Side-chain substitutions in a minibinder against FlgC

The target is the bacterial flagellar basal-body rod protein FlgC.

Target sequence: MDFLSALRISSSGLAAERVRVNLASSNLANAESTRGPDGKPYKRLDPVLQAVPFGDQLASAAGGGEAMGVQVAQVRQAETAGRRVYDPSHPDADAQGFVTLPDVNPIHEVVNLMSASRAYDANASAVETLKTMAQRALDIAR

Starting binder sequence: SNIDWKAAAEIPKAKREALRVAKRTNSPEEFEAFRKNFIATTRKRIRHLEAYKKTASPEEKKEVEKVIKGKREALEEALNA

The two are predicted to dock like this:
């Protein structure tokens, strides 16, 4: 695998993990958002992941197996009903005193966030190293 | 009511982690938008909890104060981020 192909592969992984980080971060930031611009509780955002073959060159370099990556195919808004909590003093409470909170599990979202963050950091370090090496190679050739 | 104060106490901790990760992983412009929303929603939630505390039982007052403290710490971190 040539140097620029390695850079492209690492950069595409970075983009996928950044989407995963951003979705988990958004879900956590809005875990208690009972009324959005549409007047409804925040709806959790979920990434739809898709396995993607990296090229045959990557598989060959890794010893002959087909290498599989992951990308975010789309972002899906969850259609769950939310969680009802009795809180009659809440400004968004209904006539029975219940508030509908977003269906966001903070523990799940933190696990997703930390997993994606570790993968992002690994890809970001690889990209910086490869980018620095590519820039030095170009400067030498000029 | 049976508000799950243990779960409520986890939300400020989780949101602080999200703030830290967002700062590392986003452009300055994207992080600033995230930070502004974080501050606004946290202030709004603190105001509601302070109002709830005024009519809460003595037992609930203790739990509400712990959640408010956590949210104020998260707010302070976002303001200084």
């Amino acid at each position: 695998m040539d140097f620029l192909s390695a850079l492209r592969i690492s950069s595409s992984g970075l983009a996928a993990e950044r989407v995963r980080v951003n979705l988990a971060s958004s879900n956590l930031a809005n875990a208690e958002s009972t009324r959005g611009p549409d007047g409804k509780p925040y709806k959790r955002l979920d990434p739809v992941l898709q396995a993607v073959p990296f090229g045959d060159q990557l598989a060959s370099a890794a010893g002959g197996g087909e290498a599989m990556g992951v990308q975010v195919a789309q972002v899906r808004q969850a259609e769950t009903a939310g969680r009802r909590v009795y809180d009659p003093s809440h400004p968004d409470a209904d006539a029975q005193g219940f508030v509908t909170l977003p269906d966001v599990n903070p523990i799940h979202e933190v696990v997703n966030l930390m997993s994606a963050s570790r993968a992002y950091d690994a890809n970001a370090s690889a990209v910086e190293t490869l980018k620095t090496m590519a820039q030095r190679a170009l400067d030498i050739a000029r | 009511s049976n508000i799950d104060w243990k779960a409520a106490a986890e939300i400020p901790k989780a949101k602080r982690e999200a703030l830290r990760v967002a700062k590392r992983t986003n452009s300055p412009e994207e992080f600033e938008a995230f930070r502004k929303n974080f501050i606004a929603t946290t202030r709004k939630r603190i105001r509601h909890l302070e109002a709830y505390k005024k009519t809460a039982s003595p037992e609930e007052k203790k739990e509400v104060e712990k959640v408010i403290k956590g949210k104020r710490e998260a707010l302070e971190e976002a303001l200084n981020a």

All structures and binding changes here come from a computational model that evaluates predicted interfaces, and none is measured.

Trial 1 makes K71T in helix 3 of the starting binder, our first reference. The prediction is that this variant binds less strongly. K71 forms a salt bridge with target E32, which a short, uncharged threonine cannot reproduce. Losing that charge pair is the likely cause, although the variant cannot be placed reliably on the target. The reference keeps K71.

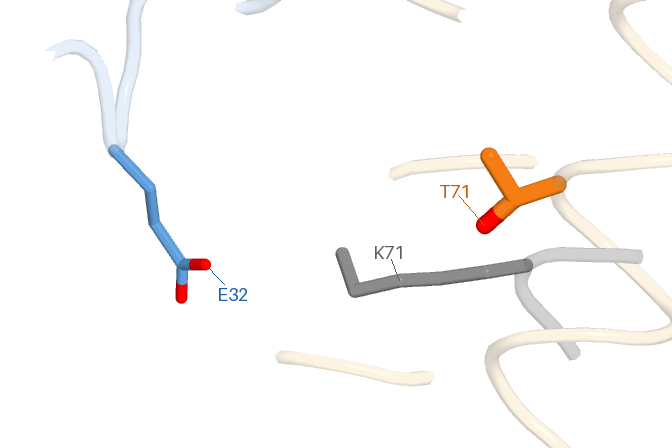
K71T beside target E32, with the old side chain in gray, the new one in orange and the target in blue. The close-ups each come from a single predicted structure, whose polar contacts are dashed; a bond that most other predictions lack is treated as absent in the text.

Trial 2 makes E30D in helix 2. The predicted outcome is a large loss of binding, so E30 stays. The glutamate forms a salt bridge with target R18, while the variant has no dependable pose. Aspartate keeps the charge but is one methylene shorter, which suggests that the acid needs its full length to reach the arginine.

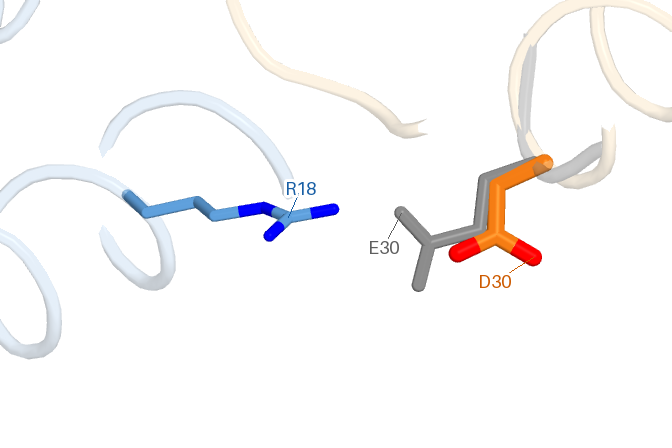
E30D laid onto the reference pose, near target R18.

Trial 3 combines N26M, in the loop after helix 1, with R45I in helix 2. The computed binding outlook for N26M/R45I is negative, and the pair is dropped. N26 only grazes target R18 and N22, whereas R45 lies against target E32 and forms a salt bridge with it. Isoleucine cannot supply that charge, but with a double substitution and an uncertain pose, this trial cannot apportion the loss.

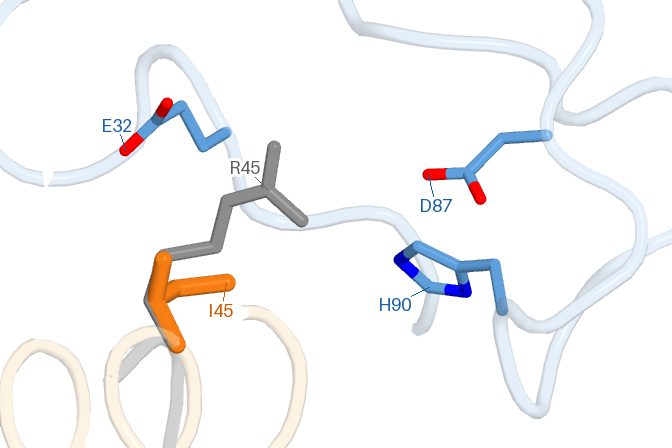
R45I laid onto the reference pose, with target E32, D87 and H90.

Trial 4 makes K15R/E17F in helix 1. Predicted binding improves, and this variant becomes the reference. K15 rests on target A29; R15 packs against target L28 and A29 and hydrogen-bonds to their backbone, a role that suits the guanidinium group. E17 hardly meets target L113 and M114, while F17 sets a hydrophobic ring against these nonpolar residues. Binder N37 also gains a hydrogen bond to target N30. Either substitution, or both, could account for the gain.

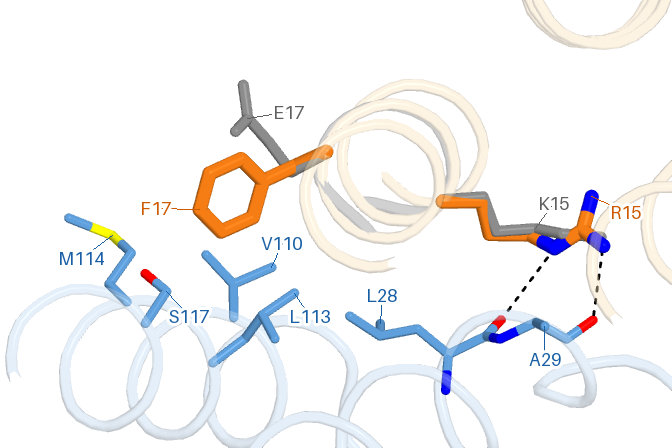
K15R/E17F with target L28, A29, V110, L113 and M114.

Trial 5 makes N37Y in helix 2. The model predicts severely impaired binding, and N37 is retained. Its compact amide hydrogen-bonds to target N30. Tyrosine can form hydrogen bonds too, but its hydroxyl sits at the far end of a bulky ring, probably a poor fit for the same space. No reliable pose is available to confirm this.

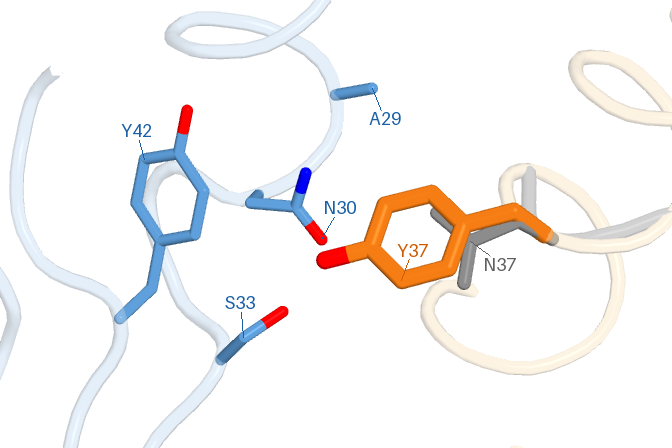
N37Y laid onto the reference pose, among target A29, N30, S33 and Y42.

Trial 6 makes V21T in helix 1. It seems from the model that this variant binds less strongly than the reference, so valine stays. Binder V21 packs against target L113 and S117, and the threonine meets target V21 instead. Elsewhere, binder R15 loses its hydrogen bond to target L28, binder A18 leaves that same leucine, and binder F34 leaves target A29. Since threonine is about the size of valine, the likely problem is a hydroxyl in a largely nonpolar patch.

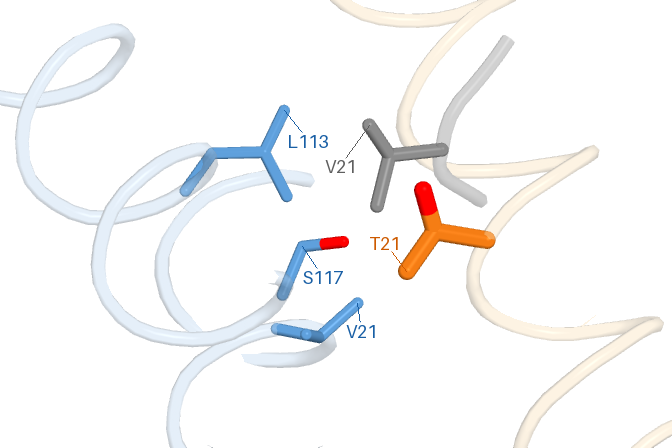
Binder V21T with target V21, L113 and S117.

Trial 7 makes E30L/T55S in helix 2. The computed outcome is a large loss of binding, and neither substitution is kept. Leucine cannot replace the salt bridge from E30 to target R18, while T55 has no persistent target contact to lose. The variant's placement is uncertain. Given trial 2, position 30 is the more plausible cause, though T55S is not tested alone.

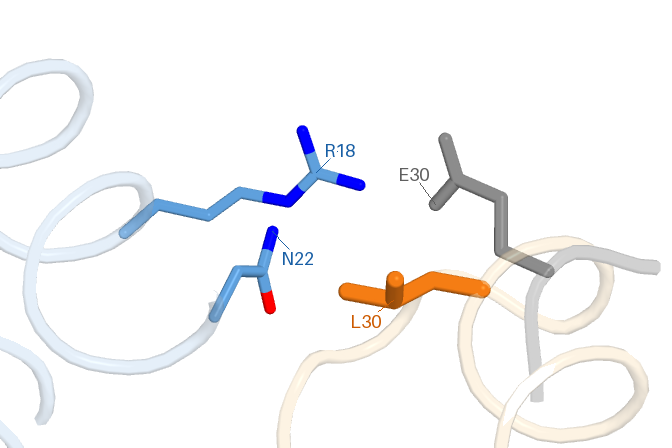
E30L laid onto the reference pose, near target R18 and N22.

Trial 8 makes A18N/F34I, in helices 1 and 2. The predicted outlook is strongly negative, and the reference stands. A18 fits against target S25 and L28, and F34 covers target S25 and A29. Asparagine adds bulk and polarity where a methyl group sat, and isoleucine replaces a broad ring with a branched chain. Either might spoil the fit against this target helix, and no clear binding mode emerges to tell them apart.

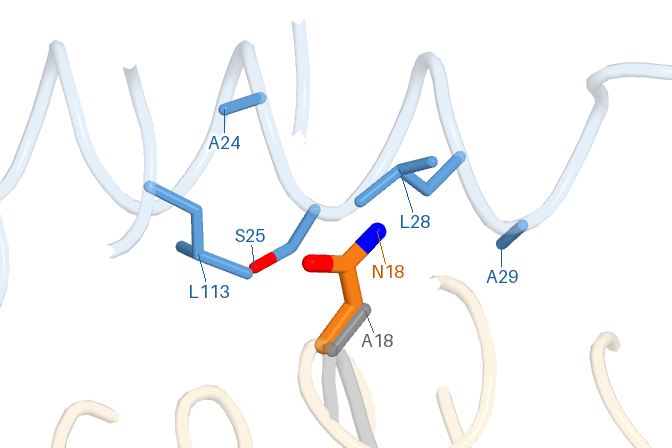
A18N laid onto the reference pose, with target S25, L28, A29 and L113.

Trial 9 makes A14Q in helix 1. Modelled binding deteriorates, so A14 remains. The alanine only brushes target L28 and V110, and the variant has no trustworthy pose, so the contacts explain little. One possibility is that this position needs to stay small to let the neighboring surfaces meet.

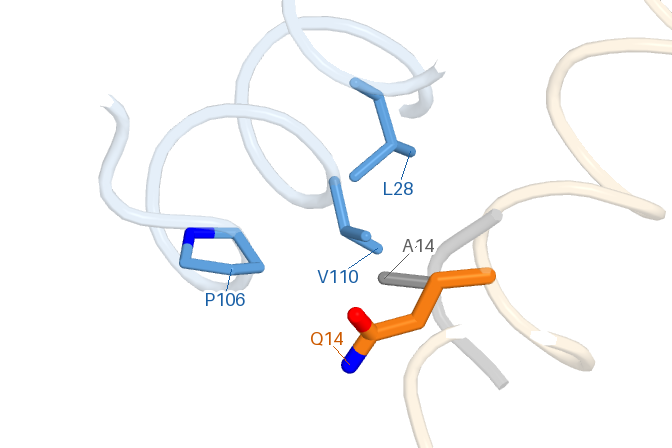
A14Q with target L28, P106 and V110.

Trial 10 makes R45D in helix 2. The model reports greatly impaired binding, and R45 is kept. Arginine offers target E32 both packing and a salt bridge. Aspartate is much shorter and carries the same charge as its would-be partner, so attraction probably turns into repulsion. The variant does not settle into a credible pose.

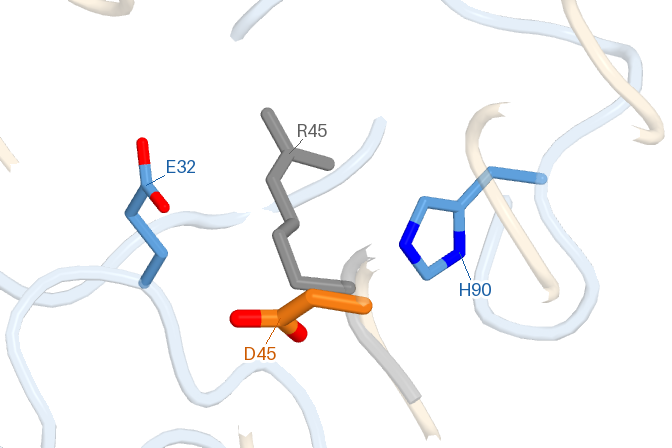
R45D with target E32 and H90.

Trial 11 makes T25I/K71R, at the end of helix 1 and in helix 3. This variant is expected to bind more strongly and becomes the reference. T25 packs against target V21 and Y120, with a backbone hydrogen bond to target R18. I25 keeps these and adds packing against target R18 and a backbone hydrogen bond to target Y120, while R71 preserves the salt bridge with target E32. Binder S1 and N2 gain contacts with target D87 and Y86, respectively, although binder R15 loses its hydrogen bonds and binder A18 leaves target L28. The larger nonpolar surface of isoleucine may help, but its effect is not separated from that of K71R.

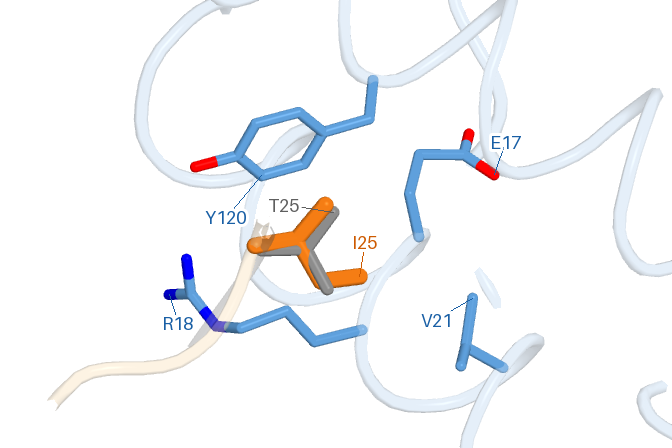
T25I with target E17, R18, V21 and Y120, the old binder laid onto the new pose.

Trial 12 makes A7S/R15D in helix 1. The predicted outcome is a steep loss of binding, and the pair is discarded. A7 makes only glancing contact with target P106, whereas R15 lies across target L28 and A29. A short carboxylate would cover those nonpolar residues poorly, making R15D the likelier cause, but the pose is unresolved and A7S may contribute.

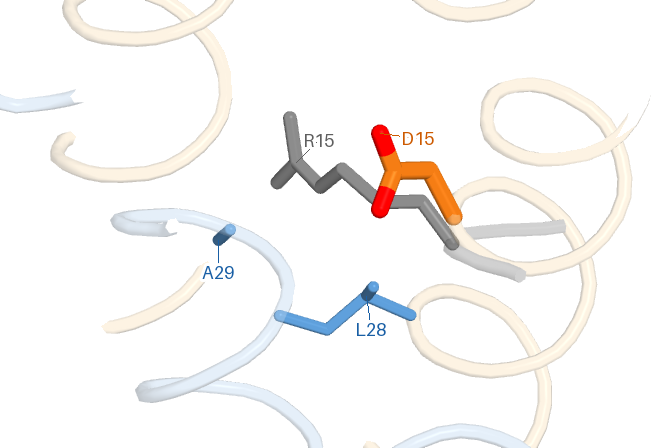
R15D with target L28 and A29.

Trial 13 makes R15K, restoring the starting residue. The computed outlook is strongly negative, so R15 stays. Lysine keeps the positive charge, yet this variant cannot be positioned with confidence. Arginine's reach and flat guanidinium probably suit target L28 and A29 in a way that charge alone does not. The starting binder does adopt a pose with K15, so the size of the penalty may depend on the other substitutions.

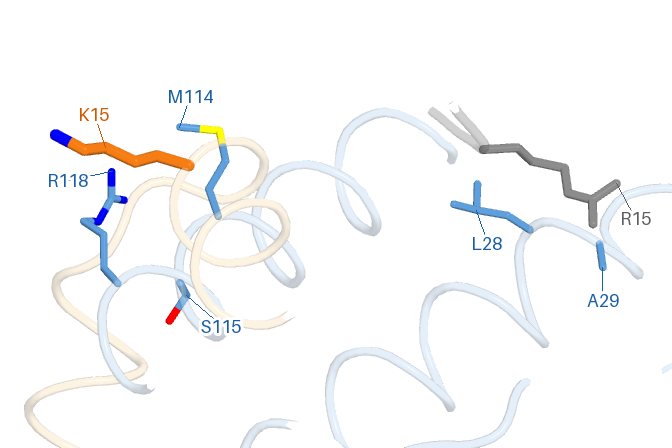
R15K laid onto the reference pose, with target L28, A29, M114, S115 and R118.

Trial 14 makes the loop substitution N26M alone. Predicted binding improves, and this variant is the new reference. Where asparagine skims target R18 and N22, the longer, flexible methionine packs against target N22. Binder R15 regains its hydrogen bonds to the backbone of target L28 and A29, and binder A18 returns to target L28. In exchange, binder S1, N2 and E10 give up contacts with target D87, Y86 and P106, respectively. The result points to R45I as the trouble in trial 3, though the surrounding sequence differs.

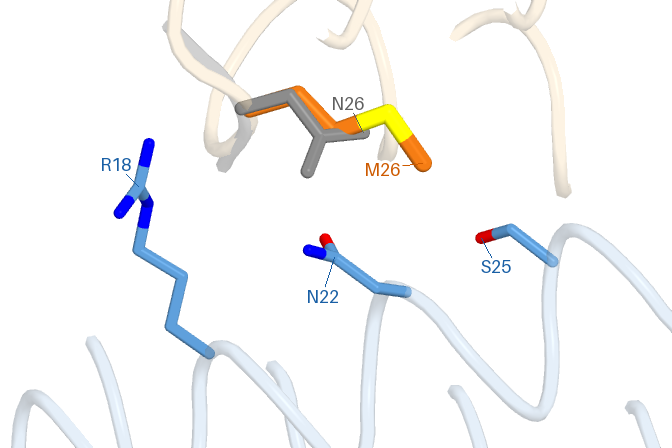
N26M with target R18, N22 and S25, the old binder laid onto the new pose.

Trial 15 makes T41V/K44E in helix 2. The model predicts essentially unaltered binding, and the reference is unchanged. T41 hydrogen-bonds to the backbone of target A29; valine lacks the hydroxyl and packs against target S33 instead. K44 scarcely reaches target R35 and D92, and E44 makes no lasting contact. These positions may be tolerant, or the effects may cancel.

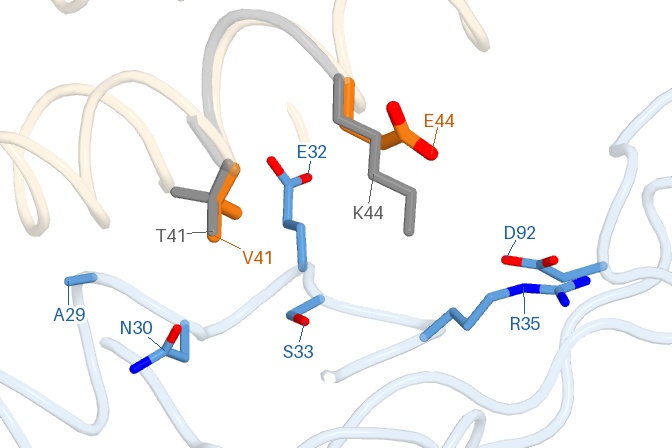
T41V/K44E with target A29, S33, R35 and D92.

Trial 16 makes F34L/R45Y in helix 2. It seems from the prediction that this variant binds about as strongly as the reference, and it is not carried forward. Its pose, however, is different. Binder position 34 moves from target S25 and A29 to target M114. Position 45 leaves target E32, and the tyrosine packs against target D121, A124 and E128, hydrogen-bonding to the last. The tie therefore does not show that F34 and R45 are dispensable in the original pose.

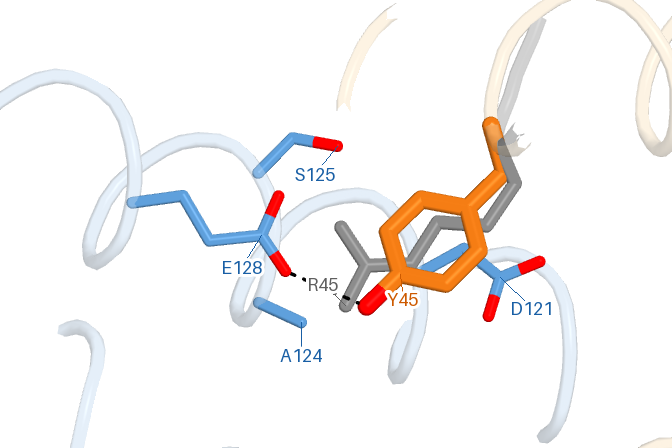
R45Y with target D121, A124, S125 and E128, the old binder laid onto the new pose.

Trial 17 makes A22I in helix 1. The modelled outcome is a large loss of binding, so alanine stays. A22 lightly touches target S25, whereas isoleucine packs against target V21 and S25, and binder A14, R24 and M26 also gain contacts. However, binder F17, A18 and I25 lose their packing against target V110, L28 and V21, respectively. The added bulk may shift helix 1 out of its seat, though this exchange of contacts does not clearly explain so large a loss.

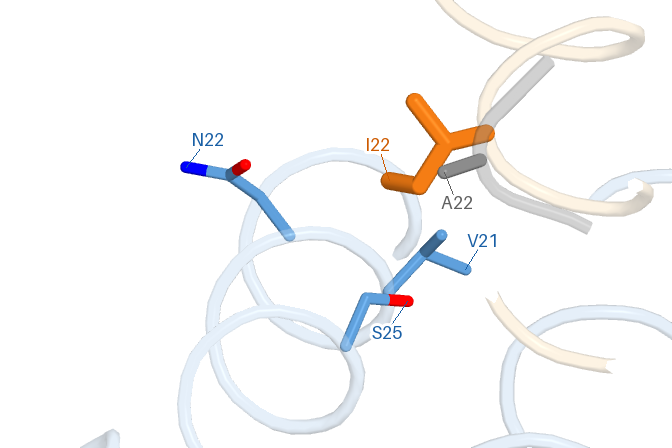
A22I with target V21, N22 and S25.

Trial 18 makes R15W/S27I, in helix 1 and the following loop. The predicted outlook is strongly negative, and neither is kept. Tryptophan retains arginine's packing and backbone hydrogen bond at target L28 but loses those at target A29. Binder I11 comes off target E32, and binder A18 off target S25 and L28. I27 packs against target R18, which serine only grazed, and binder R24 gains a hydrogen bond to target S117, apparently without compensating. The rigid indole may hold helix 1 away, but it is not tested alone.

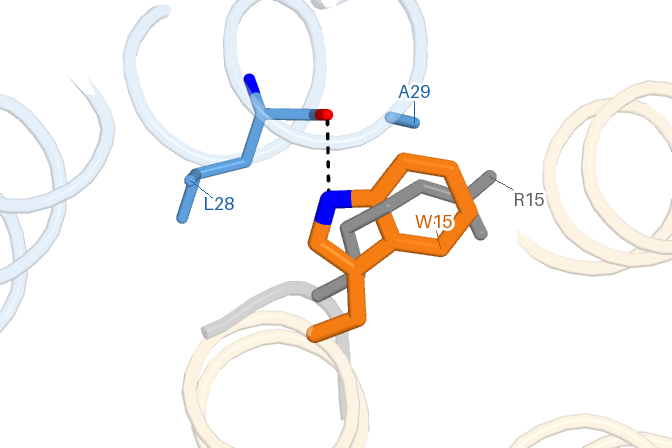
R15W with target L28 and A29.

Trial 19 makes I11V/F34Y, in helices 1 and 2. Computed binding deteriorates, and the reference stands. I11 packs against target E32, while the shorter valine only just reaches target E32 and P106. Y34 keeps the ring's packing against target S25 and A29 and adds a hydrogen bond to the backbone of that serine, but binder R15 stops packing against target L28. Lost packing may outweigh the new bond, and either substitution could be responsible.

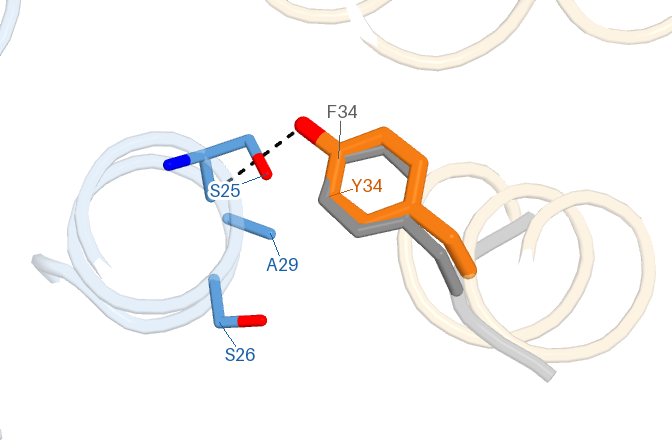
F34Y with target S25, S26 and A29.

The best design overall is the reference from trial 14. It carries K15R/E17F/T25I/N26M/K71R, has a confidently modelled interface, and is predicted to bind far more strongly than the start.

Final binder sequence: SNIDWKAAAEIPKARRFALRVAKRIMSPEEFEAFRKNFIATTRKRIRHLEAYKKTASPEEKKEVEKVIKGRREALEEALNA

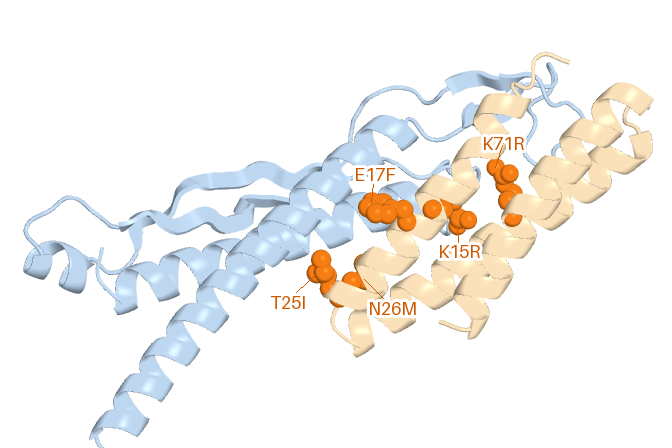
The final complex, with the target in pale blue, the binder in pale orange and the side chains that differ from the start as orange spheres.

Against FlgC, the predictions favor a closely fitted, mostly nonpolar binder face. In the best design, binder F17 covers target V110, L113 and M114, binder V21 and I25 meet target V21 and its surroundings, and binder F34 lies on target S25 and A29. Single substitutions support valine over threonine at binder position 21, methionine at 26, and small alanines at 14 and 22. They also support arginine at 15, where it packs against target L28 and A29 and can bond to their backbone. The evidence for binder I11, F17, A18, I25 and F34 comes only from paired changes and is less certain.

Around this face, the predictions favor polar groups with suitable charge and reach: glutamate at binder position 30 for target R18, a compact asparagine at 37 for target N30, and long, positive side chains at 45 and 71 for target E32. They argue against shortening, neutralizing or reversing those charged groups, against adding bulk at the alanines or at position 37, and against assuming that a chemically similar residue will serve equally well.